The target was an Apple domain-containing protein from Trichomonas vaginalis, and the starting design was a 90-residue minibinder with four helices. All structures and binding effects described here, however plausible, were computed rather than measured.

Target sequence (possibly a single domain of the protein): MVSDLHHLFSAPKTLNGARSNYKFDEFPYSECIKFCKDNECQTTAPSNPDQYSCLHKSKKKWMPVKKDRGQVVRAIFYFFTVYGEKYCKLSDLGDLSTLKSWNQNYPPSDFEILRNNIVNQTQGNINPYIDDYSLVNQAF

Starting design: MKINLEELKELAEKAREKYEDPLDKAVKEGKLDEFVDSLLEKAYKVDYPAFLKRRKEKGMSEEELEEAVKSQSSALSEALNMIKAAIKKR

Co-folded model of the target and the binder:
């Protein structure tokens, strides 16, 4: 039972990982050219697109599946709180208003909060935006 | 646990004054890929105990738990890989 958990943690990347040139963005599913779920991608629009991440037809924009959006942006906001724009600009990752809307509309789950607390106990690092996601509007 | 954003920014600045920032080192040495992979590995190691605890505490099915772990790992990987790509363009 415990040994099988390693297979769960080897879940595949949903982004095309090599040399990604994308920004995060939100757009209608009619503008998607590729839908990805569970390590598989398809060019045909699925009947249940809310369960998919998608690549925009411009090939420059990536829209994570809804359930991931909050976690993605809270990691981004944490990075820019710690480092500022020393290494890259926040606008390089996506439009600020879109990223803030994902934080608001996809608040932290109990599982995300628990992980944050365990990370704090073991590494001394807490992501404040997981602990209190309303802080994003104060900081950005 | 509550954290003050100003305290977080000050702690990060103080740490960088005392220690070489690991991200600075990775960028200077051309090891950004390795740095991101190590962060993802650390996240994986923390998620394993959380996975076991969450299942027992919430009565989650194996499928629900598998999905939660996959979602969390995927989201962190997406964020870090996009940041990495943005850094490399600079």
């Amino acid at each position: 039972m415990v040994s099988d958990l390693h297979h769960l943690f080897s879940a595949p990347k949903t982004l095309n990982g090599a040399r990604s040139n994308y920004k995060f963005d939100e757009f209608p599913y009619s503008e998607c050219i590729k839908f990805c779920k569970d390590n598989e991608c398809q060019t045909t629009a699925p009947s249940n697109p809310d369960q998919y991440s998608c690549l925009h037809k411009s090939k420059k924009k990536w829209m994570p599946v809804k359930k991931d959006r909050g976690q993605v942006v809270r990691a981004i906001f944490y990075f820019f709180t710690v480092y500022g724009e020393k290494y890259c600009k926040l606008s390089d990752l996506g439009d600020l208003s879109t990223l803030k809307s994902w934080n608001q509309n996809y608040p932290p789950s109990d599982f995300e909060i628990l992980r944050n607390n365990i990370v704090n106990q073991t590494q001394g690092n807490i992501n404040p935006y997981i602990d209190d996601y309303s802080l994003v509007n104060q900081a950005f | 646990m509550k954290i003050n954003l100003e305290e977080l920014k000050e702690l990060a600045e103080k740490a960088r004054e005392k220690y070489e920032d690991p991200l600075d080192k990775a960028v200077k040495e051309g090891k950004l890929d390795e740095f991101v992979d190590s962060l993802l590995e650390k996240a994986y190691k923390v998620d394993y105990p959380a996975f076991l605890k969450r299942r027992k505490e919430k009565g989650m099915s194996e499928e629900e738990l598998e999905e939660a772990v996959k979602s969390q790992s995927s989201a962190l990987s997406e964020a870090l890989n996009m940041i990495k790509a943005a850094i490399k363009k600079r």

The binder lay against a largely helical surface, mostly through helices 3 and 4. Helix 3 met target L5, H6 and F9 and the stretch from D110 to V119. Helix 4 ran past target D68, Q71 and V72 to the aromatic group of Y22, F24 and W62, ending near C88. Helix 2 rested on target Y87, and the binder's N-terminal region reached target P128. Each candidate was compared with the parent, meaning the best design up to that point.

## Candidate 1: I3Q+V27I

Carrying I3Q+V27I, the binder was predicted to attach about as firmly as the parent. Binder I3, in the N-terminal loop, had packed against target I126 and P128. Glutamine made no lasting contact, although binder N4 now reached target I126. In helix 2, I27 rested on target Y87 as valine had. The pair appeared tolerated, though offsetting effects could not be excluded, and it was not kept.

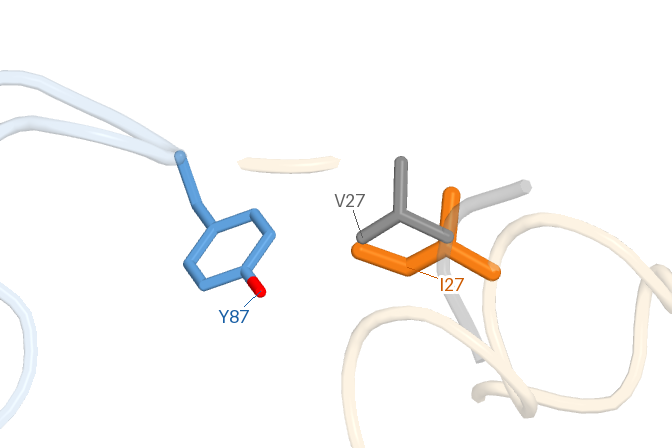
V27I beside target Y87, with the old side chain in gray, the new one in orange and target residues in blue. Each close-up shows one of several predicted models, with close polar atoms joined by dashes; the text goes by what most predictions agree on, which may be fewer bonds.

## Candidate 2: P49I

With P49I, binding was likely to be comparable to the parent's. The helix 3 proline had no consistent partner, whereas isoleucine packed against target I118. Elsewhere, some contacts formed while binder L5 and L8 lost target L135 and Y78, respectively. The new hydrophobic contact brought no evident net benefit, and the parent stood.

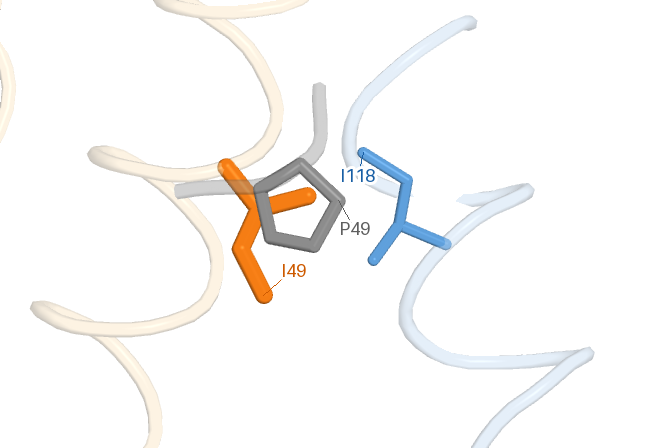
P49I and target I118.

## Candidate 3: V27F

As for V27F, the modelled binder held the target more loosely than the parent. Phenylalanine kept valine's partner, target Y87, and found no other. Binder L40 and E41 gained target F9, but binder L5 lost target Y129 and L135. The larger ring may have disturbed how the helices sat, and it was discarded.

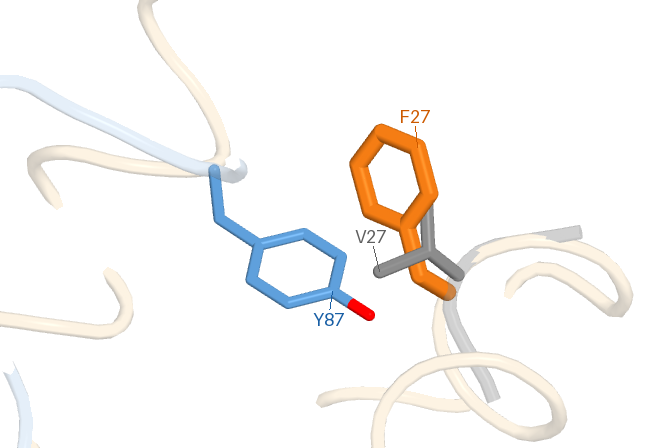
V27F and target Y87.

## Candidate 4: R54M

The R54M variant was predicted to be better able to bind the target. In helix 3, arginine had lain against target F111 and L114 without forming a salt bridge. Methionine kept that packing and also touched target D110. A flexible, uncharged side chain probably suited this hydrophobic patch better. Hydrogen bonds also appeared from the binder A43 backbone to target R115 and from binder S74 to target D68. This candidate became the parent.

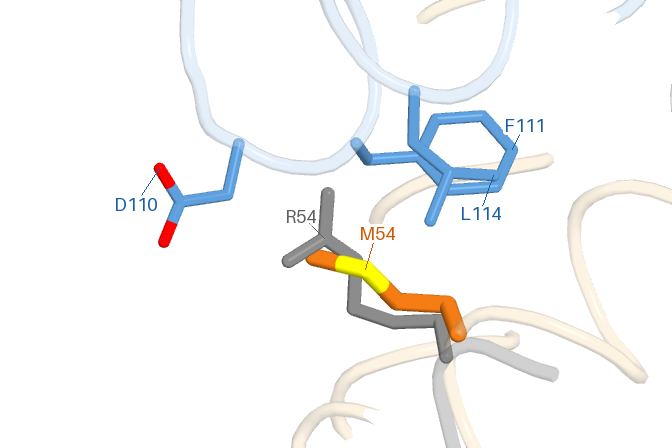
R54M with target D110, F111 and L114.

## Candidate 5: L40I

Between L40I and the parent, the predicted advantage in binding went to the parent. Neither side chain at this helix 3 position held a steady target contact, so any effect was presumably indirect. Further along the helix, binder V46 lost target I118 and V119, and binder A50 lost target F111. Isoleucine branches close to the backbone and favors helices less than leucine, which may have unsettled this segment. L40 was retained.

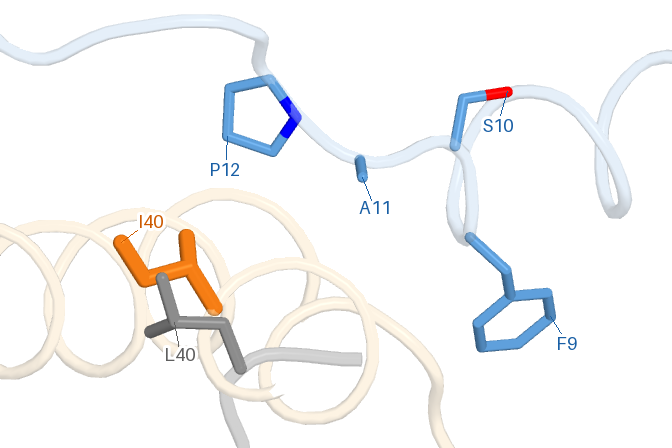
L40I with target F9, S10, A11 and P12.

## Candidate 6: E78K

Carrying E78K, the binder was expected to attach far less firmly. In helix 4, E78 had packed against target F24 and hydrogen-bonded to target W62, while lying near the like-charged target D68. Lysine might have relieved that repulsion, but it cannot accept a hydrogen bond from tryptophan. The variant could not be placed reliably on the target, leaving this explanation tentative, and it was dropped.

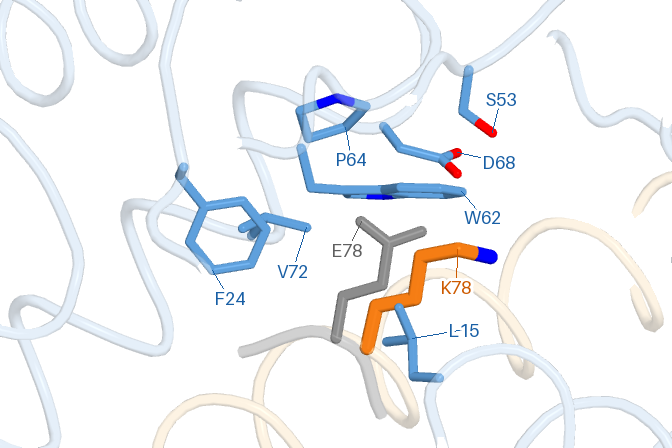
E78K with target residues including F24, W62 and D68.

## Candidate 7: V27M+A68M

With V27M+A68M, binding was likely to be poorer. Both methionines merely kept existing partners: target Y87 for position 27, and target F111 for position 68 in helix 4. Binder M54 lost target D110, and the hydrogen bonds from binder S71 to target Q71 and binder S74 to target D68 disappeared. Added bulk may have eased the helices away, but neither substitution could be singled out. Neither was kept.

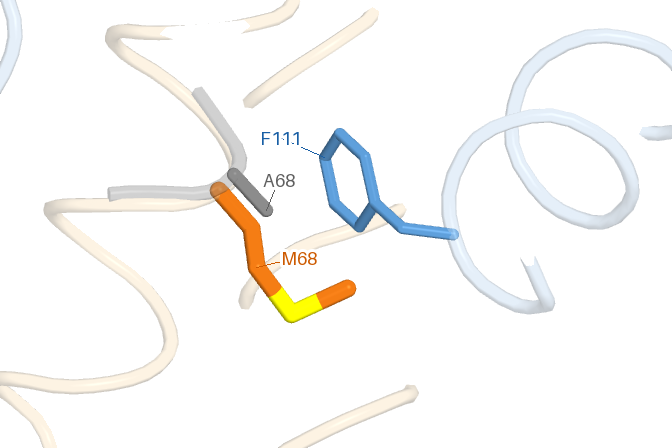
A68M and target F111.

## Candidate 8: Q72N

In the case of Q72N, the modelled binder held the target much as the parent did. The helix 4 glutamine had packed against target F111 and R115. The shorter asparagine kept R115 but lost F111, and a backbone hydrogen bond formed with target Q71. These changes seemed to balance, and the parent was unchanged.

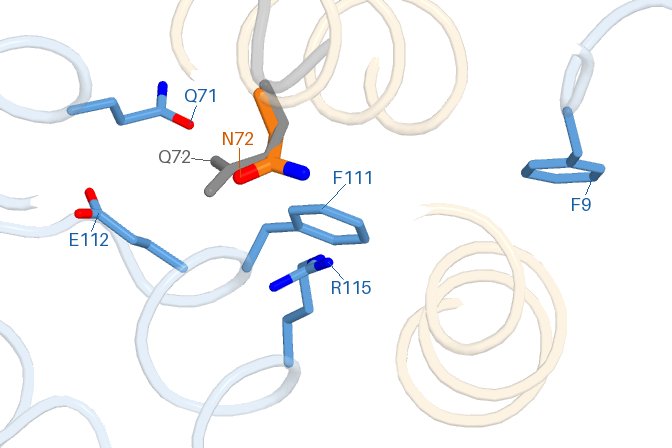
Q72N with target residues including Q71, F111 and R115.

## Candidate 9: D47V

The D47V variant was predicted to be less able to bind the target. In helix 3, aspartate had formed a salt bridge with target R115. Valine packed against target F9 and R115 but could not pair with the charge, and the binder A43 backbone also lost its hydrogen bond to that arginine. Nonpolar contact apparently made a poor substitute for these polar interactions, and D47 stayed.

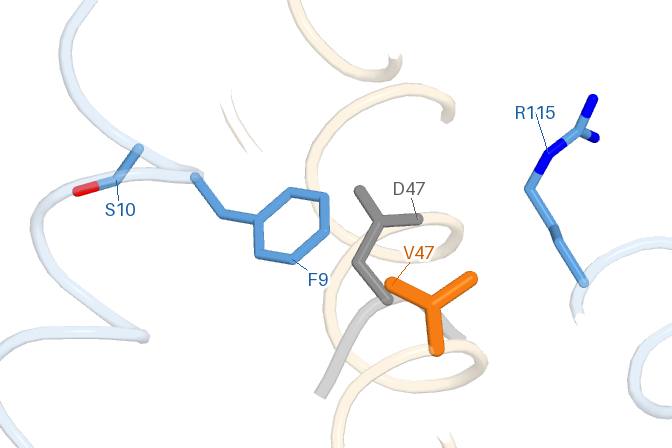
D47V with target F9, S10 and R115.

## Candidate 10: S77V

Between S77V and the parent, the computed advantage in binding lay heavily with the parent. The helix 4 serine had only grazed target P12, and valine only grazed target K13, so direct contacts did not explain the result. Binder V69 lost target F111, and the hydrogen bonds from binder S71 to target Q71 and binder S74 to target D68 were lost. The branched side chain may have altered the seating of the helix. It was not adopted.

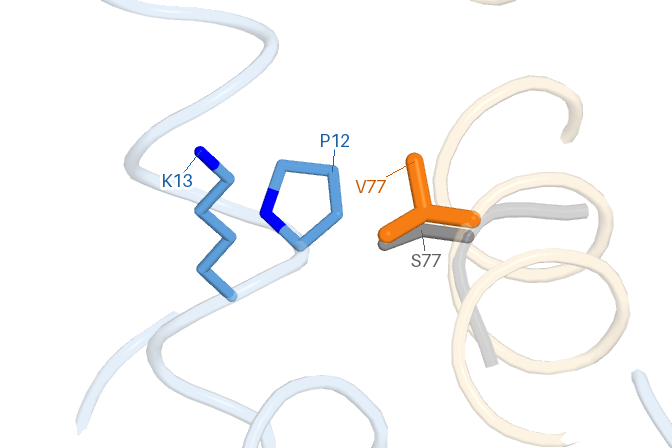
S77V with target P12 and K13.

## Candidate 11: M82L

Carrying M82L, the binder was predicted to attach far less firmly. From helix 4, methionine had reached target Y22, F24 and W62. Leucine touched target F24 and L93 but neither Y22 nor W62, and neighboring binder I83 lost target I76 and F80. Hydrophobicity alone seemed insufficient, with the shorter, branched leucine probably unable to span the aromatic group. The parent was kept.

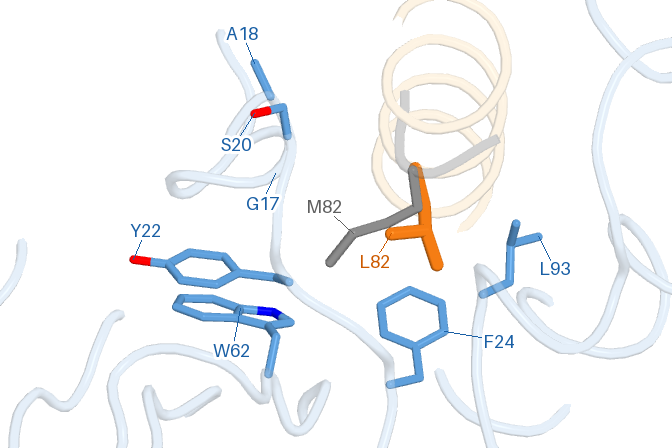
M82L with target residues including Y22, F24, W62 and L93.

## Candidate 12: A50Y

With A50Y, binding was likely to be poorer. The helix 3 alanine had sat against target F111 and R115, whereas tyrosine lay against target I118 and T122. Binder V46 lost target I118 and V119, and binder K53 lost target L114. The ring probably did not fit the space alanine had occupied and displaced existing packing, so it was set aside.

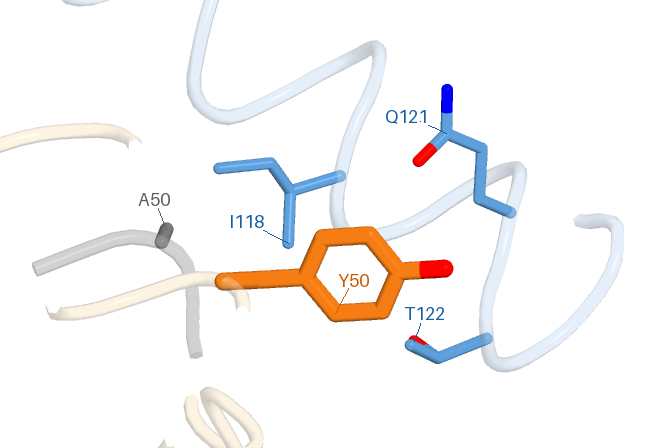
A50Y with target I118, Q121 and T122, the old binder being laid onto the new pose.

## Candidate 13: A79R

As for A79R, the modelled binder held the target far more loosely. The helix 4 alanine had packed against target V72. Arginine touched target V72 and A75 but gained no charged partner, and the binder shifted on the target, with binder A43 and A50 losing target R115. A long, charged side chain was probably too costly in this close, nonpolar site. A79 was retained.

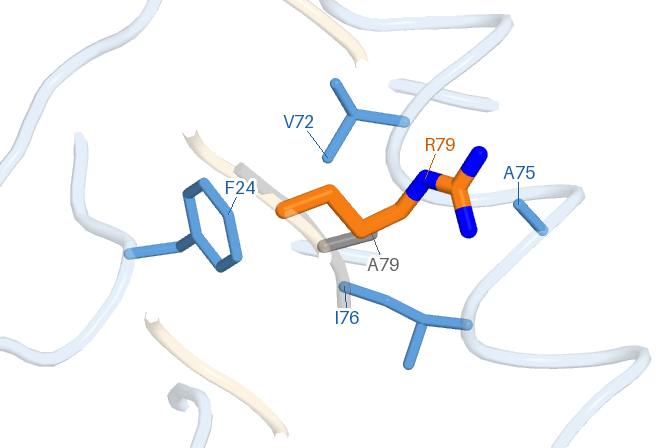
A79R with target F24, V72, A75 and I76.

## Candidate 14: E78F+R90Q

The E78F+R90Q variant was predicted to be far less able to bind the target. Binder F78 packed against target L15, F24 and W62, but the hydrogen bond to W62 was gone. At the binder's C-terminus, Q90 kept target C88 while giving up arginine's salt bridge with target D92 and its contact with the like-charged target K89. Either change could have contributed, although E78K had already suggested that position 78 was sensitive. The pair was discarded.

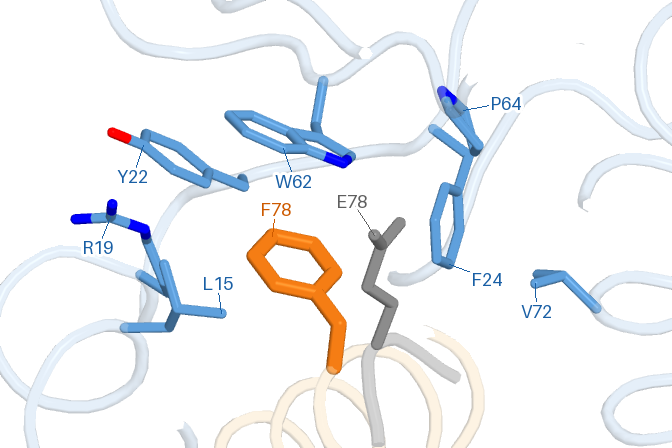
E78F with target residues including L15, F24 and W62.

## Candidate 15: L40A+E78L

Between L40A+E78L and the parent, predicted binding strongly favored the parent. Binder A40 touched target L8 and F9, where leucine had lacked a steady partner. Binder L78 packed against target F24 and W62 but could not form a hydrogen bond. Every replacement of E78 had removed this acceptor and fared very poorly, suggesting that it mattered. However, position 40 had also proved sensitive, so the effects could not be separated. Neither substitution was kept.

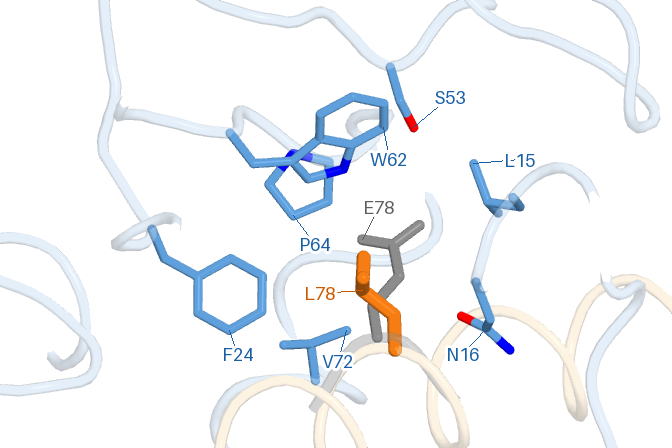
E78L with target residues including F24 and W62.

## Candidate 16: R90H

Carrying R90H, the binder was expected to attach about as firmly as the parent. Histidine only brushed target Y87, C88 and D92, losing both the salt bridge to target D92 and the unfavorable approach to target K89. Attraction and repulsion may have cancelled, or this terminal residue may have contributed little. That pointed toward E78F as the likelier liability in candidate 14. The parent stood.

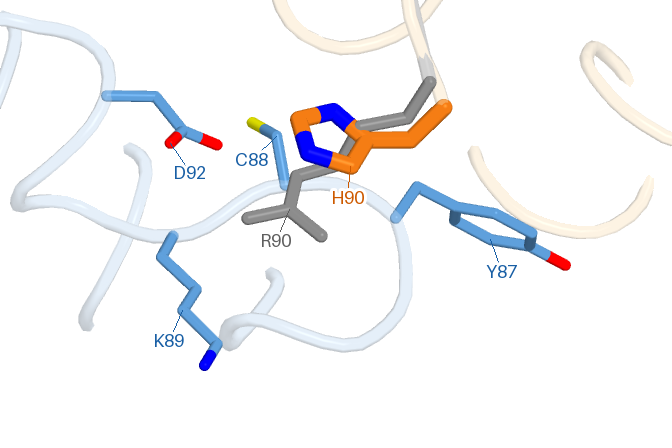
R90H with target Y87, C88, K89 and D92.

## Candidate 17: S74R+M82F

With S74R+M82F, binding was likely to be better. In helix 4, R74 replaced serine's hydrogen bond to target D68 with a salt bridge, though it lay near the like-charged target K67. That lysine also gained a salt bridge with binder E67. Binder F82 kept target Y22, F24 and W62 and added target R19, plausibly because its broad ring spanned the aromatic group as leucine had not. Neither substitution was tested alone, so the gain belonged to the pair, which was carried forward.

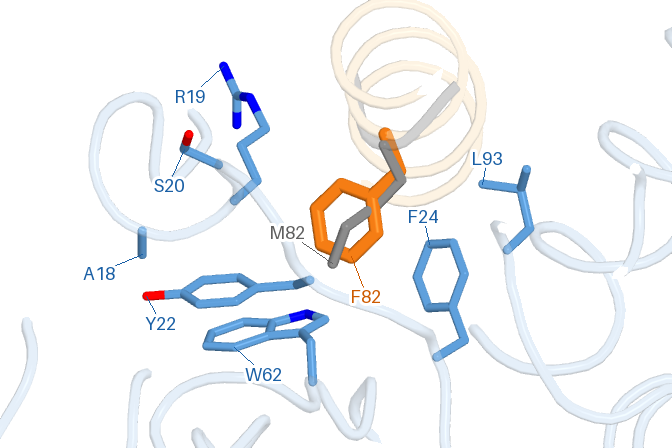
M82F with target residues including R19, Y22, F24 and W62.

## The resulting design

The best design overall carried R54M+S74R+M82F. It was predicted to bind far better than the starting design, and its interface was modelled with confidence.

Final sequence: MKINLEELKELAEKAREKYEDPLDKAVKEGKLDEFVDSLLEKAYKVDYPAFLKMRKEKGMSEEELEEAVKSQSRALSEALNFIKAAIKKR

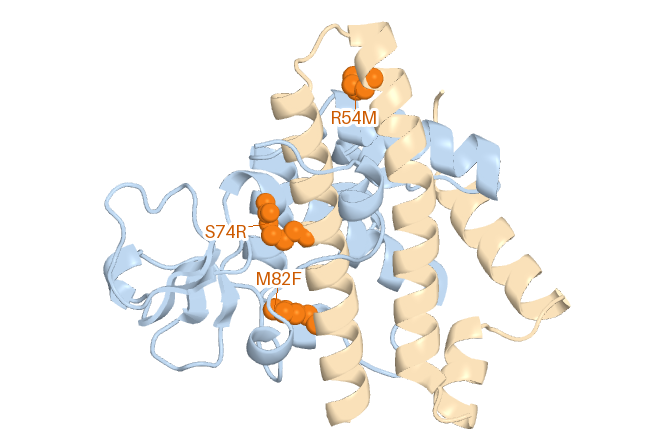
The whole final complex, with the target in pale blue, the binder in pale orange and the side chains that differ from the start as orange spheres.

## What the predictions favored

On binder helix 4, the predictions favored a hydrophobic residue at 82 able to reach target Y22, F24 and W62 together: methionine or phenylalanine, but not leucine. They also favored glutamate at 78, hydrogen-bonded to target W62 despite the nearby target D68. Arginine at 74 paired with that aspartate, although its benefit was seen only alongside F82. On helix 3, they favored methionine over arginine at 54, against target F111 and L114, and aspartate at 47, opposite target R115.

The predictions disfavored bulk in place of the closely packed alanines at binder positions 50 and 79, and phenylalanine at 27, where valine or isoleucine sufficed against target Y87. They also disfavored isoleucine at 40 and valine at 77, even though these positions scarcely touched the target. Binder positions 3, 49, 72 and 90 appeared to tolerate the substitutions tried. Overall, added contacts did not reliably improve predicted binding, least of all when they came at the expense of polar interactions with target W62 or R115.